Substitutions in a nanobody against an HNH nuclease domain-containing protein

The nanobody covered a largely nonpolar, proline-rich stretch of loop and helix, bordered by charged residues, on an HNH nuclease domain-containing protein from Rhodospirillales. Structures and outcomes were computed rather than measured, with each substitution's effect inferred from the modelled interface.

Target sequence: MDERKLKPGDPKLLAISQQGRCFYCGEPVGAKATYDHFIPQCYGGIDDIANIVLSHRRCNILKGDRLPTPDEIDSFLTLRRNARLPVWPPILALADAEEGEEWIVVARAVAAEGGWKG

Starting nanobody: QVQLVESGGGMVQPGGSLRLSCAASGFTFSDYAMSWVRRAPGKGPEWVSTIYQGGDYIYYADSVKGRFTISRDNAKNTLYLQMNSLKPEDTALYYCARITFGGFWRENFSHWGQGTQVTVSS

A model of the two together, with the target as the first chain:
């Protein structure tokens, strides 16, 4: 993703939140860092810091168009909470998804859990 | 105790406008991200829009972008949804919800009001 679609200052905030490290491999990124859609655009992922992680180009290519794993979702939410950065709400719904469910169907079903609190 | 009370619903013709309000009490409103969620007849709830605490991050479902505007007044503990260019498919019971991070993430949308009915019909 081209950083020009982020608000001014968002690239710096993102880098600080990840300590200058790739989201996927944990190693430092260099000047050629990429901005990866955490939820791929083919699944409706938005072009906003709320859905972007900093990564190596190679790690981004290896991830491709797959949905994030449960461990990746947990890491994403933890980083955002700690950095006080926003989370795109469908990612929150996906975090509660049962294995094998599609995020769009789950996001709607999750909102339907009627007060979620039980 | 947390309370959320929605109001401002009603019956309108297609193309019309409505402004929903959600009065919050029992918690520090300015500390929480807030959402609108709707439930259409025969369907499960659908996330509509979210606004973060300072109003600096705002997100919409694709189905309402360009037509709906979420806002908040932290001094009045009130969440708003301005709905323009209403369509029959916007007919639903609209709820406001507080976003909290509960254990196991299953409570990310928590504490709901009773809802306010919006009906878009000619």
């Amino acid at each position: 993703m081209d950083e020009r679609k982020l608000k001014p200052g968002d690239p710096k905030l993102l880098a600080i939140s990840q300590q200058g490290r790739c989201f996927y491999c944990g190693e430092p990124v260099g000047a050629k860092a990429t901005y990866d859609h955490f939820i791929p655009q083919c699944y409706g992922g938005i072009d906003d810091i709320a859905n972007i992680v900093l990564s190596h180009r190679r790690c981004n290519i290896l991830k491709g168009d797959r949905l994030p794993t449960p461990d990746e979702i947990d890491s994403f939410l933890t980083l955002r909470r700690n950095a006080r950065l926003p989370v795109w709400p469908p990612i929150l719904a996906l975090a509660d998804a049962e294995e094998g469910e599609e995020w769009i169907v789950v996001a709607r079903a999750v909102a339907a859990e009627g007060g979620w609190k039980g | 105790q947390v309370q959320l009370v929605e109001s401002g619903g009603g019956m309108v013709q297609p193309g019309g406008s409505l402004r929903l309000s959600c009065a919050a009490s029992g918690f520090t409103f300015s500390d929480y991200a807030m959402s609108w969620v709707r439930r259409a007849p025969g369907k499960g709830p659908e996330w509509v829009s979210t606004i973060y605490q300072g109003g600096d991050y705002i997100y919409y479902a694709d189905s309402v972008k360009g037509r709906f505007t979420i806002s908040r007044d932290n001094a009045k503990n009130t969440l708003y949804l301005q709905m323009n260019s209403l369509k029959p498919e916007d007919t639903a019971l609209y709820y406001c919800a507080r976003i909290t991070f509960g254990g196991f993430w299953r409570e990310n949308f928590s504490h709901w009001g009773q809802g306010t009915q919006v009906t878009v019909s000619s």

Numbering was sequential along each chain, not by an antibody scheme. Each mutant was made from and compared with the reference, the best design up to that point.

Mutant 1. Tyr59Met behaved in the prediction as a severely compromised binder. In CDR2, Tyr59 had rested against target Ile46, Asp48, Ala50, Pro86, Trp88 and Pro89 and hydrogen-bonded to Asp48. Methionine offered neither the ring nor the hydroxyl, which probably explained why no reliable complex emerged.

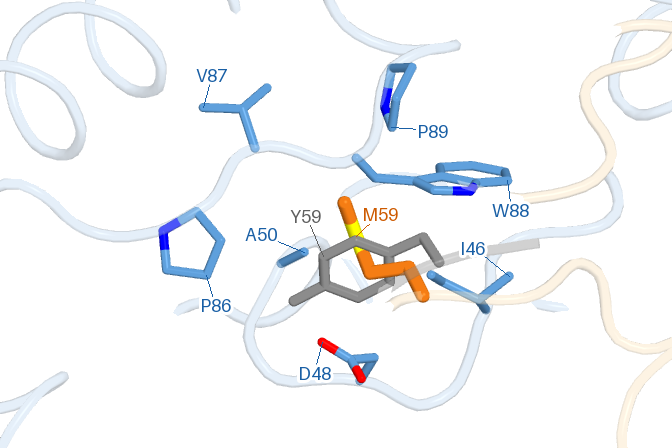
Tyr59Met is shown with the old side chain gray, the new one orange and target residues, including Ile46, Asp48 and Trp88, blue. Dashes in these pictures mark polar contacts in a single prediction; a bond that most other predictions lack is treated as absent in the text.

Mutant 2. The binder with Arg106Tyr was expected to bind less avidly than the reference. The backbone of CDR3 Arg106 had hydrogen-bonded to target Asp96, whereas tyrosine found no lasting partner. The nanobody shifted, and a new hydrogen bond from its Tyr57 to target Asp10 apparently did not compensate.

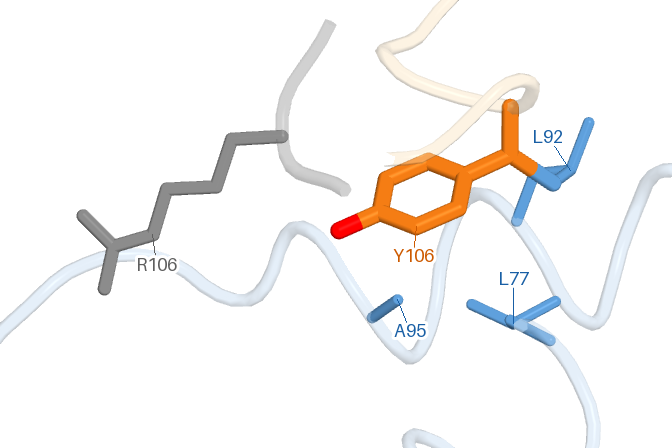
Arg106Tyr is shown with target Leu77, Leu92 and Ala95, the old binder overlaid on the new pose.

Mutant 3. The computed verdict on Tyr57Asn, Arg106Thr and Phe109Leu was greatly reduced binding. CDR2 Tyr57 had touched target Ile49 and Pro86, while in CDR3 Arg106 had bonded to target Asp96 and Phe109 had leaned on target Trp116. The mutant could not be placed reliably, and no single substitution could be blamed.

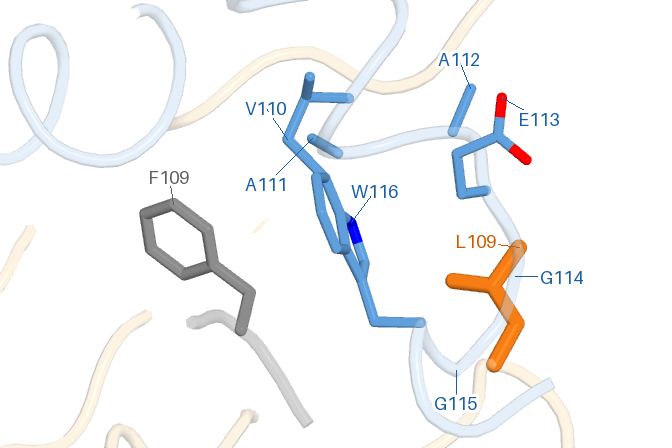
Phe109Leu is overlaid on the earlier pose with target Val110 through Trp116.

Mutant 4. With Tyr57Met, Trp105Val and Arg106Tyr, predicted target binding was sharply diminished. CDR3 Trp105 had lain against target Leu77 and Ala95, a span that valine may have been too small to cover. However, the binder also lost the Tyr57 ring and carried the already unfavorable Arg106Tyr, and its placement was uncertain.

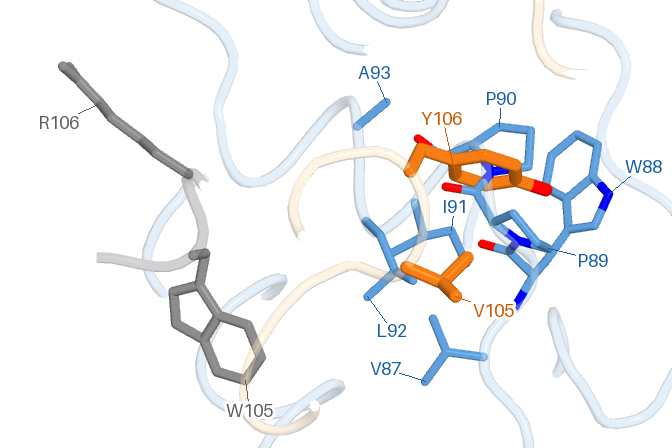
Trp105Val and Arg106Tyr are overlaid on the earlier pose with target Val87 through Ala93.

Mutant 5. What Tyr52Val did to modelled binding was weaken it greatly. CDR2 Tyr52 had sat on target Pro86 and hydrogen-bonded to the backbone of Val87. A short, nonpolar valine presumably could not reproduce that arrangement, and no dependable pose was found.

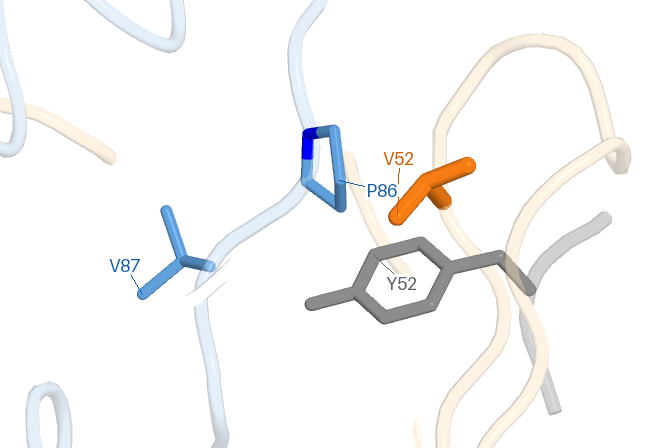
Tyr52Val is shown with target Pro86 and Val87.

Mutant 6. The predicted effect of Glu107Ala on binding, judged against the reference, was about neutral. CDR3 Glu107 had only grazed target Asp96, and alanine made no persistent contact. In a shifted pose, the backbones of binder Phe104 and Trp105 bonded to Asp96, while binder Phe101 left target Leu92. The starting design remained the reference.

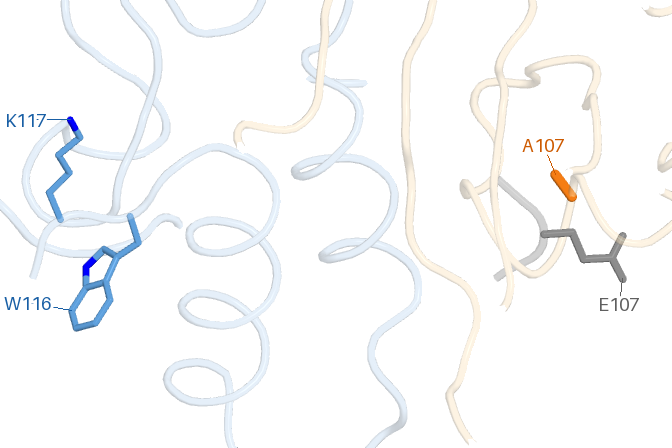
Glu107Ala is shown with target Trp116 and Lys117.

Mutant 7. The variant with Tyr57Arg, Ile99Val and Phe104Leu behaved as an improved binder in the model. Arg57 gave up target Ile49, kept Pro86 and formed a salt bridge with Asp10, despite the like charge of target Lys7 nearby. In CDR3, position 99 still only brushed target Leu92, and position 104 still lacked a stable partner. The pose moved, bringing framework Arg39 into a salt bridge with target Glu101, and framework Lys43 and Pro45 against target Ile104. The Asp10 bridge was a plausible contributor, though never isolated. All three substitutions were carried forward.

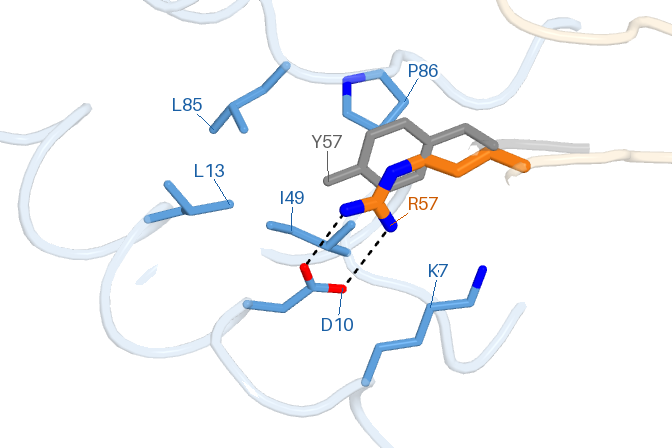
Tyr57Arg is shown with target residues including Lys7, Asp10, Ile49 and Pro86.

Mutant 8. The binder with Tyr52Phe, Arg57Trp and Arg106Tyr was predicted to bind far less avidly than the reference. It lacked the hydroxyl that had probably bonded to target Val87, and the charge paired with target Asp10. It also lost Arg106, which in this reference formed a salt bridge with target Asp74 and touched Glu99. Without a trustworthy pose, any of these losses could have mattered.

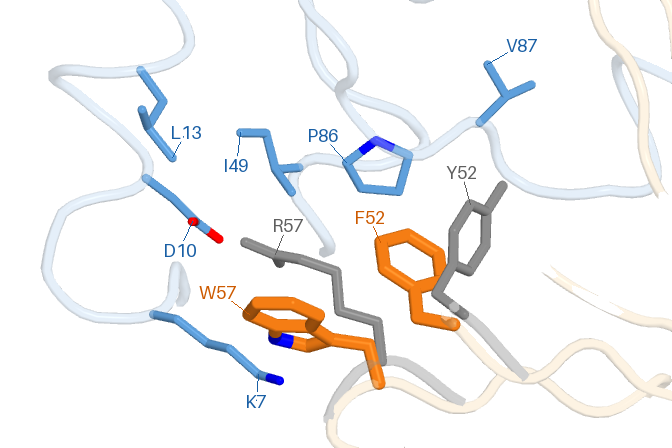
Arg57Trp and Tyr52Phe are overlaid on the earlier pose with target residues including Asp10, Pro86 and Val87.

Mutant 9. For Gln53Trp, Trp105Phe and Phe109Tyr, the verdict was improved predicted binding. Neither Gln53 in CDR2 nor Trp105 had held a steady contact in the reference. Now Trp53 lay against target Arg84, a pairing that suits an electron-rich ring. Phe105 made a main-chain hydrogen bond with target Ala95 and contacted Ala97, Glu98 and Glu99. Phe109 had engaged target Leu92, Ala93, Asp96 and Trp103, but Tyr109 only skimmed Pro89 and Asp96. As the pose shifted, binder Leu104 reached target Pro70 and Asp74, and framework contacts with target Glu101, Trp103 and Ile104 were lost. The gain belonged to the whole set, which entered the reference.

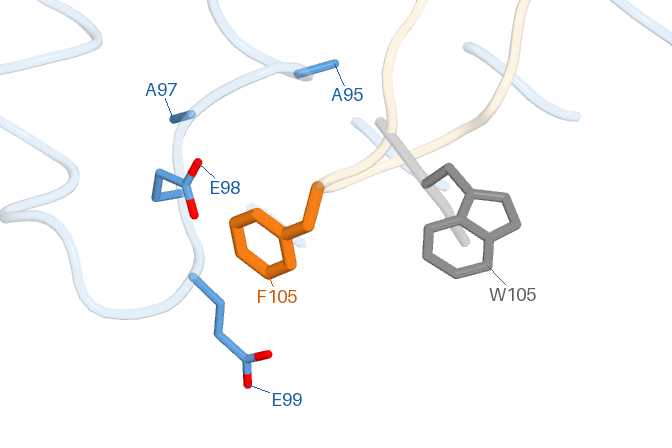
Trp105Phe is shown with target Ala95, Ala97, Glu98 and Glu99, the old binder overlaid on the new pose.

Mutant 10. With Tyr59Ile, computed target binding was greatly diminished. Tyr59 had retained its original contacts, including the hydrogen bond to target Asp48. Isoleucine yielded no convincing complex, suggesting that hydrophobicity alone was insufficient here.

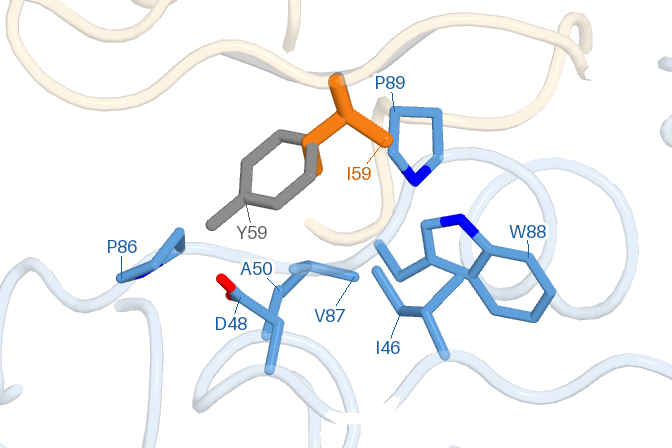
Tyr59Ile is overlaid on the earlier pose with target residues including Ile46, Asp48 and Trp88.

Mutant 11. What Thr50Phe, Tyr52Phe and Phe105His did to predicted binding was weaken it severely. CDR2 Thr50 had sat against target Pro89, where a phenyl ring may not have fitted. The binder's Tyr52 hydroxyl was also gone, and a more polar histidine replaced the ring beside target Ala97, Glu98 and Glu99. The pose was too uncertain to distinguish these explanations.

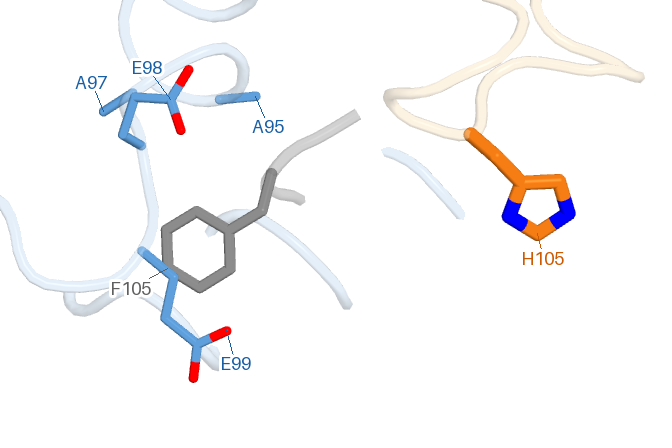
Phe105His is overlaid on the earlier pose with target Ala95, Ala97, Glu98 and Glu99.

Mutant 12. The modelled effect of Tyr59Val on binding was a large reduction from the reference. Like methionine and isoleucine, valine left the nanobody without a reliable placement. The surface around target Ile46, Asp48 and Pro86 seemed to need tyrosine's ring, its hydroxyl or both.

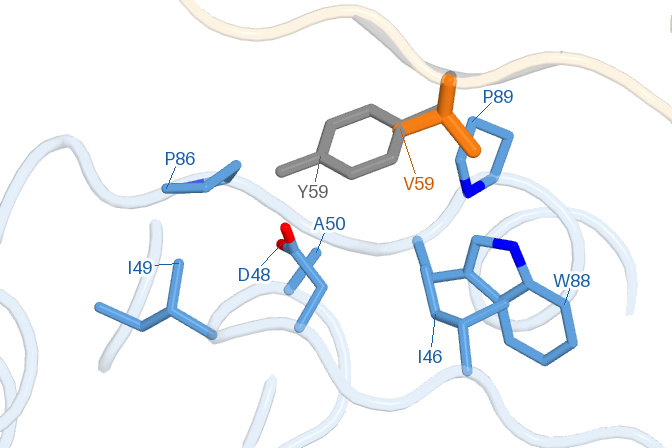
Tyr59Val is overlaid on the earlier pose with target residues including Ile46, Asp48 and Pro86.

Mutant 13. Thr100Asp behaved as an improved binder in the prediction. CDR3 Thr100 had made no stable contact, and aspartate only grazed target Arg81. Charge attraction may have helped, but so slight a contact hardly explained the gain. The pose also changed: binder Leu104 moved from target Pro70 and Asp74 onto the nonpolar Pro89 and Leu92, binder Tyr52 settled against target Val87, and binder Phe105 left target Glu98. The benefit may therefore have been indirect. Asp100 was carried forward.

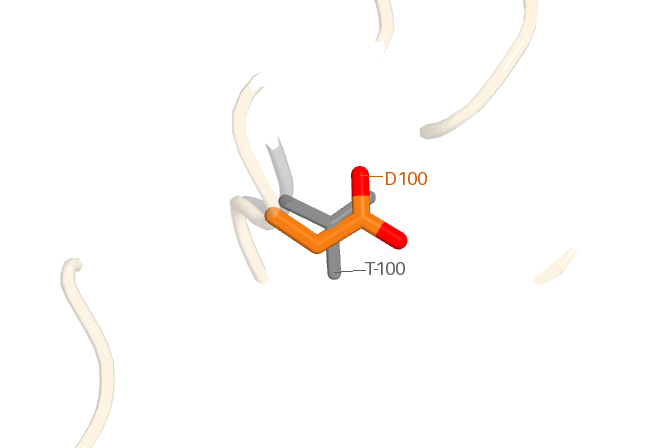
Thr100Asp is shown with no target residue near enough to draw.

Mutant 14. The binder with Gly102Ser was expected to bind about as avidly as the reference. Glycine and serine both only brushed target Arg81 and Ala95, so this CDR3 position seemed to accept a small side chain without benefit. Glycine was kept.

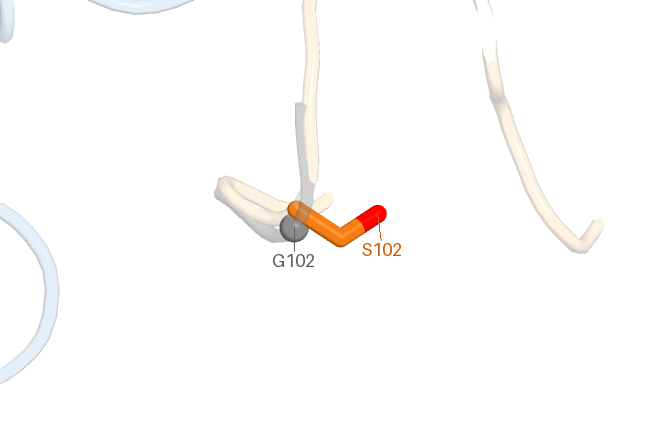
Gly102Ser is shown with no target residue within drawing range.

Mutant 15. The predicted verdict on Tyr52Phe, Asp56Asn and Phe101Glu was much reduced binding. CDR3 Phe101 had contacted target Arg80, Arg81, Val87 and Leu92, whereas glutamate retained only Arg81, with a salt bridge replacing a backbone hydrogen bond. Phe52 still covered target Pro86 and Val87 but lost the hydrogen bond. In CDR2, Asn56 gained a backbone bond to target Lys7, which aspartate had scarcely touched. The new polar contacts apparently could not offset the losses.

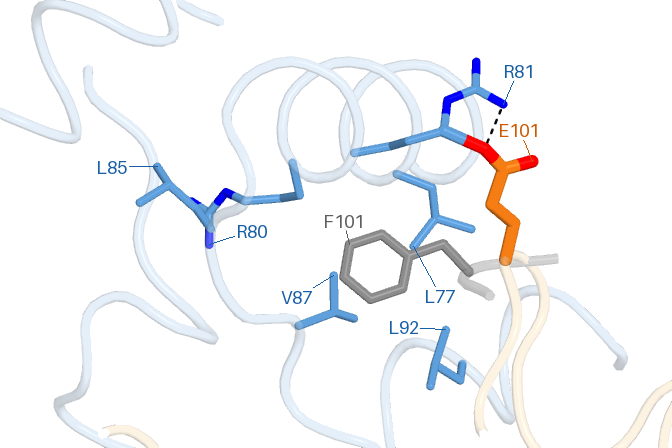
Phe101Glu is shown with target residues including Arg80, Arg81, Val87 and Leu92.

Mutant 16. With Trp53Tyr, Leu104Tyr and Arg106Asn, modelled target binding was strongly diminished. Tyr53 stayed on target Arg84. Leu104 had nestled among target Pro89, Leu92 and Ala93, its backbone bonded to Leu92 and Asp96, but Tyr104 lay against target Asp74 instead. Asn106 lost the bond to target Asp96. In the shifted pose, binder Tyr52 no longer rested on target Val87, nor binder Phe101 on target Arg80. Displacement of CDR3 was a likely cause, although the substitutions were not separated.

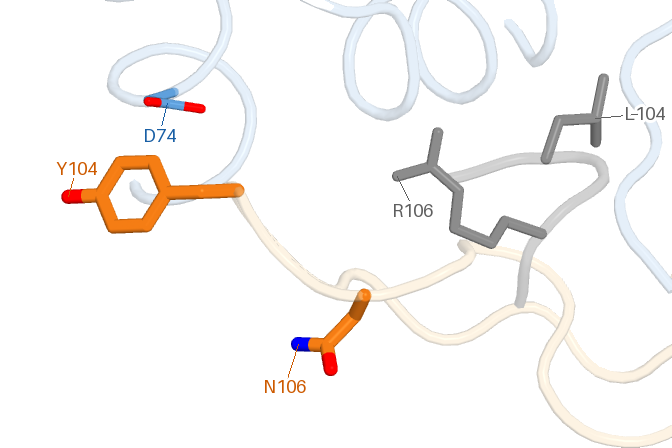
Leu104Tyr and Arg106Asn are shown with target Asp74, the old binder overlaid on the new pose.

The best design was mutant 13, predicted to bind far better than the start, with a confidently modelled interface. It carried Gln53Trp, Tyr57Arg, Ile99Val, Thr100Asp, Phe104Leu, Trp105Phe and Phe109Tyr.

Final nanobody: QVQLVESGGGMVQPGGSLRLSCAASGFTFSDYAMSWVRRAPGKGPEWVSTIYWGGDRIYYADSVKGRFTISRDNAKNTLYLQMNSLKPEDTALYYCARVDFGGLFRENYSHWGQGTQVTVSS

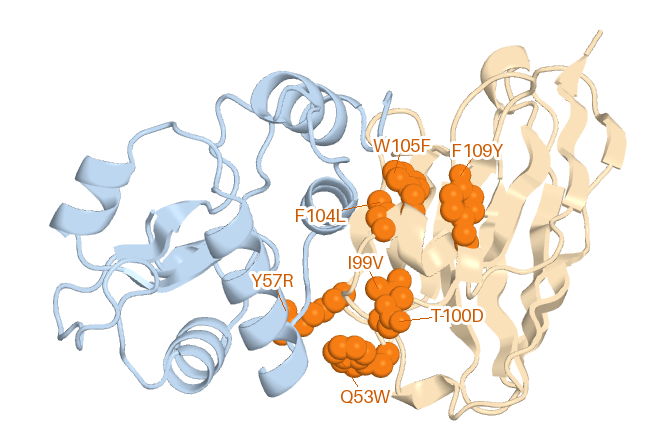
The final complex is shown with the target pale blue, the binder pale orange and side chains that differ from the start as orange spheres.

The predictions favored a binder anchored by CDR2 tyrosines that combined packing with hydrogen bonding: Tyr59 to target Asp48, and Tyr52 to the backbone of target Val87. Beside them, binder Trp47 and the small Thr50 covered target Pro89. The better designs also paired Arg57 with target Asp10 and Trp53 with target Arg84, although each arrived with other substitutions.

In CDR3, the predictions favored hydrophobic Phe101 and Leu104 around target Leu92, aspartate at position 100, and a loop shape that presented the backbone of residues 104 to 106 to target Asp96. Binder positions 102 and 107 tolerated the small side chains tried. The predictions disfavored aliphatic replacements for either anchoring tyrosine, and every mutant that replaced Arg106 or removed the Tyr52 hydroxyl. On the weaker evidence of combined substitutions, they also argued against bulk at binder position 50, an acid at 101 and tyrosine at 104.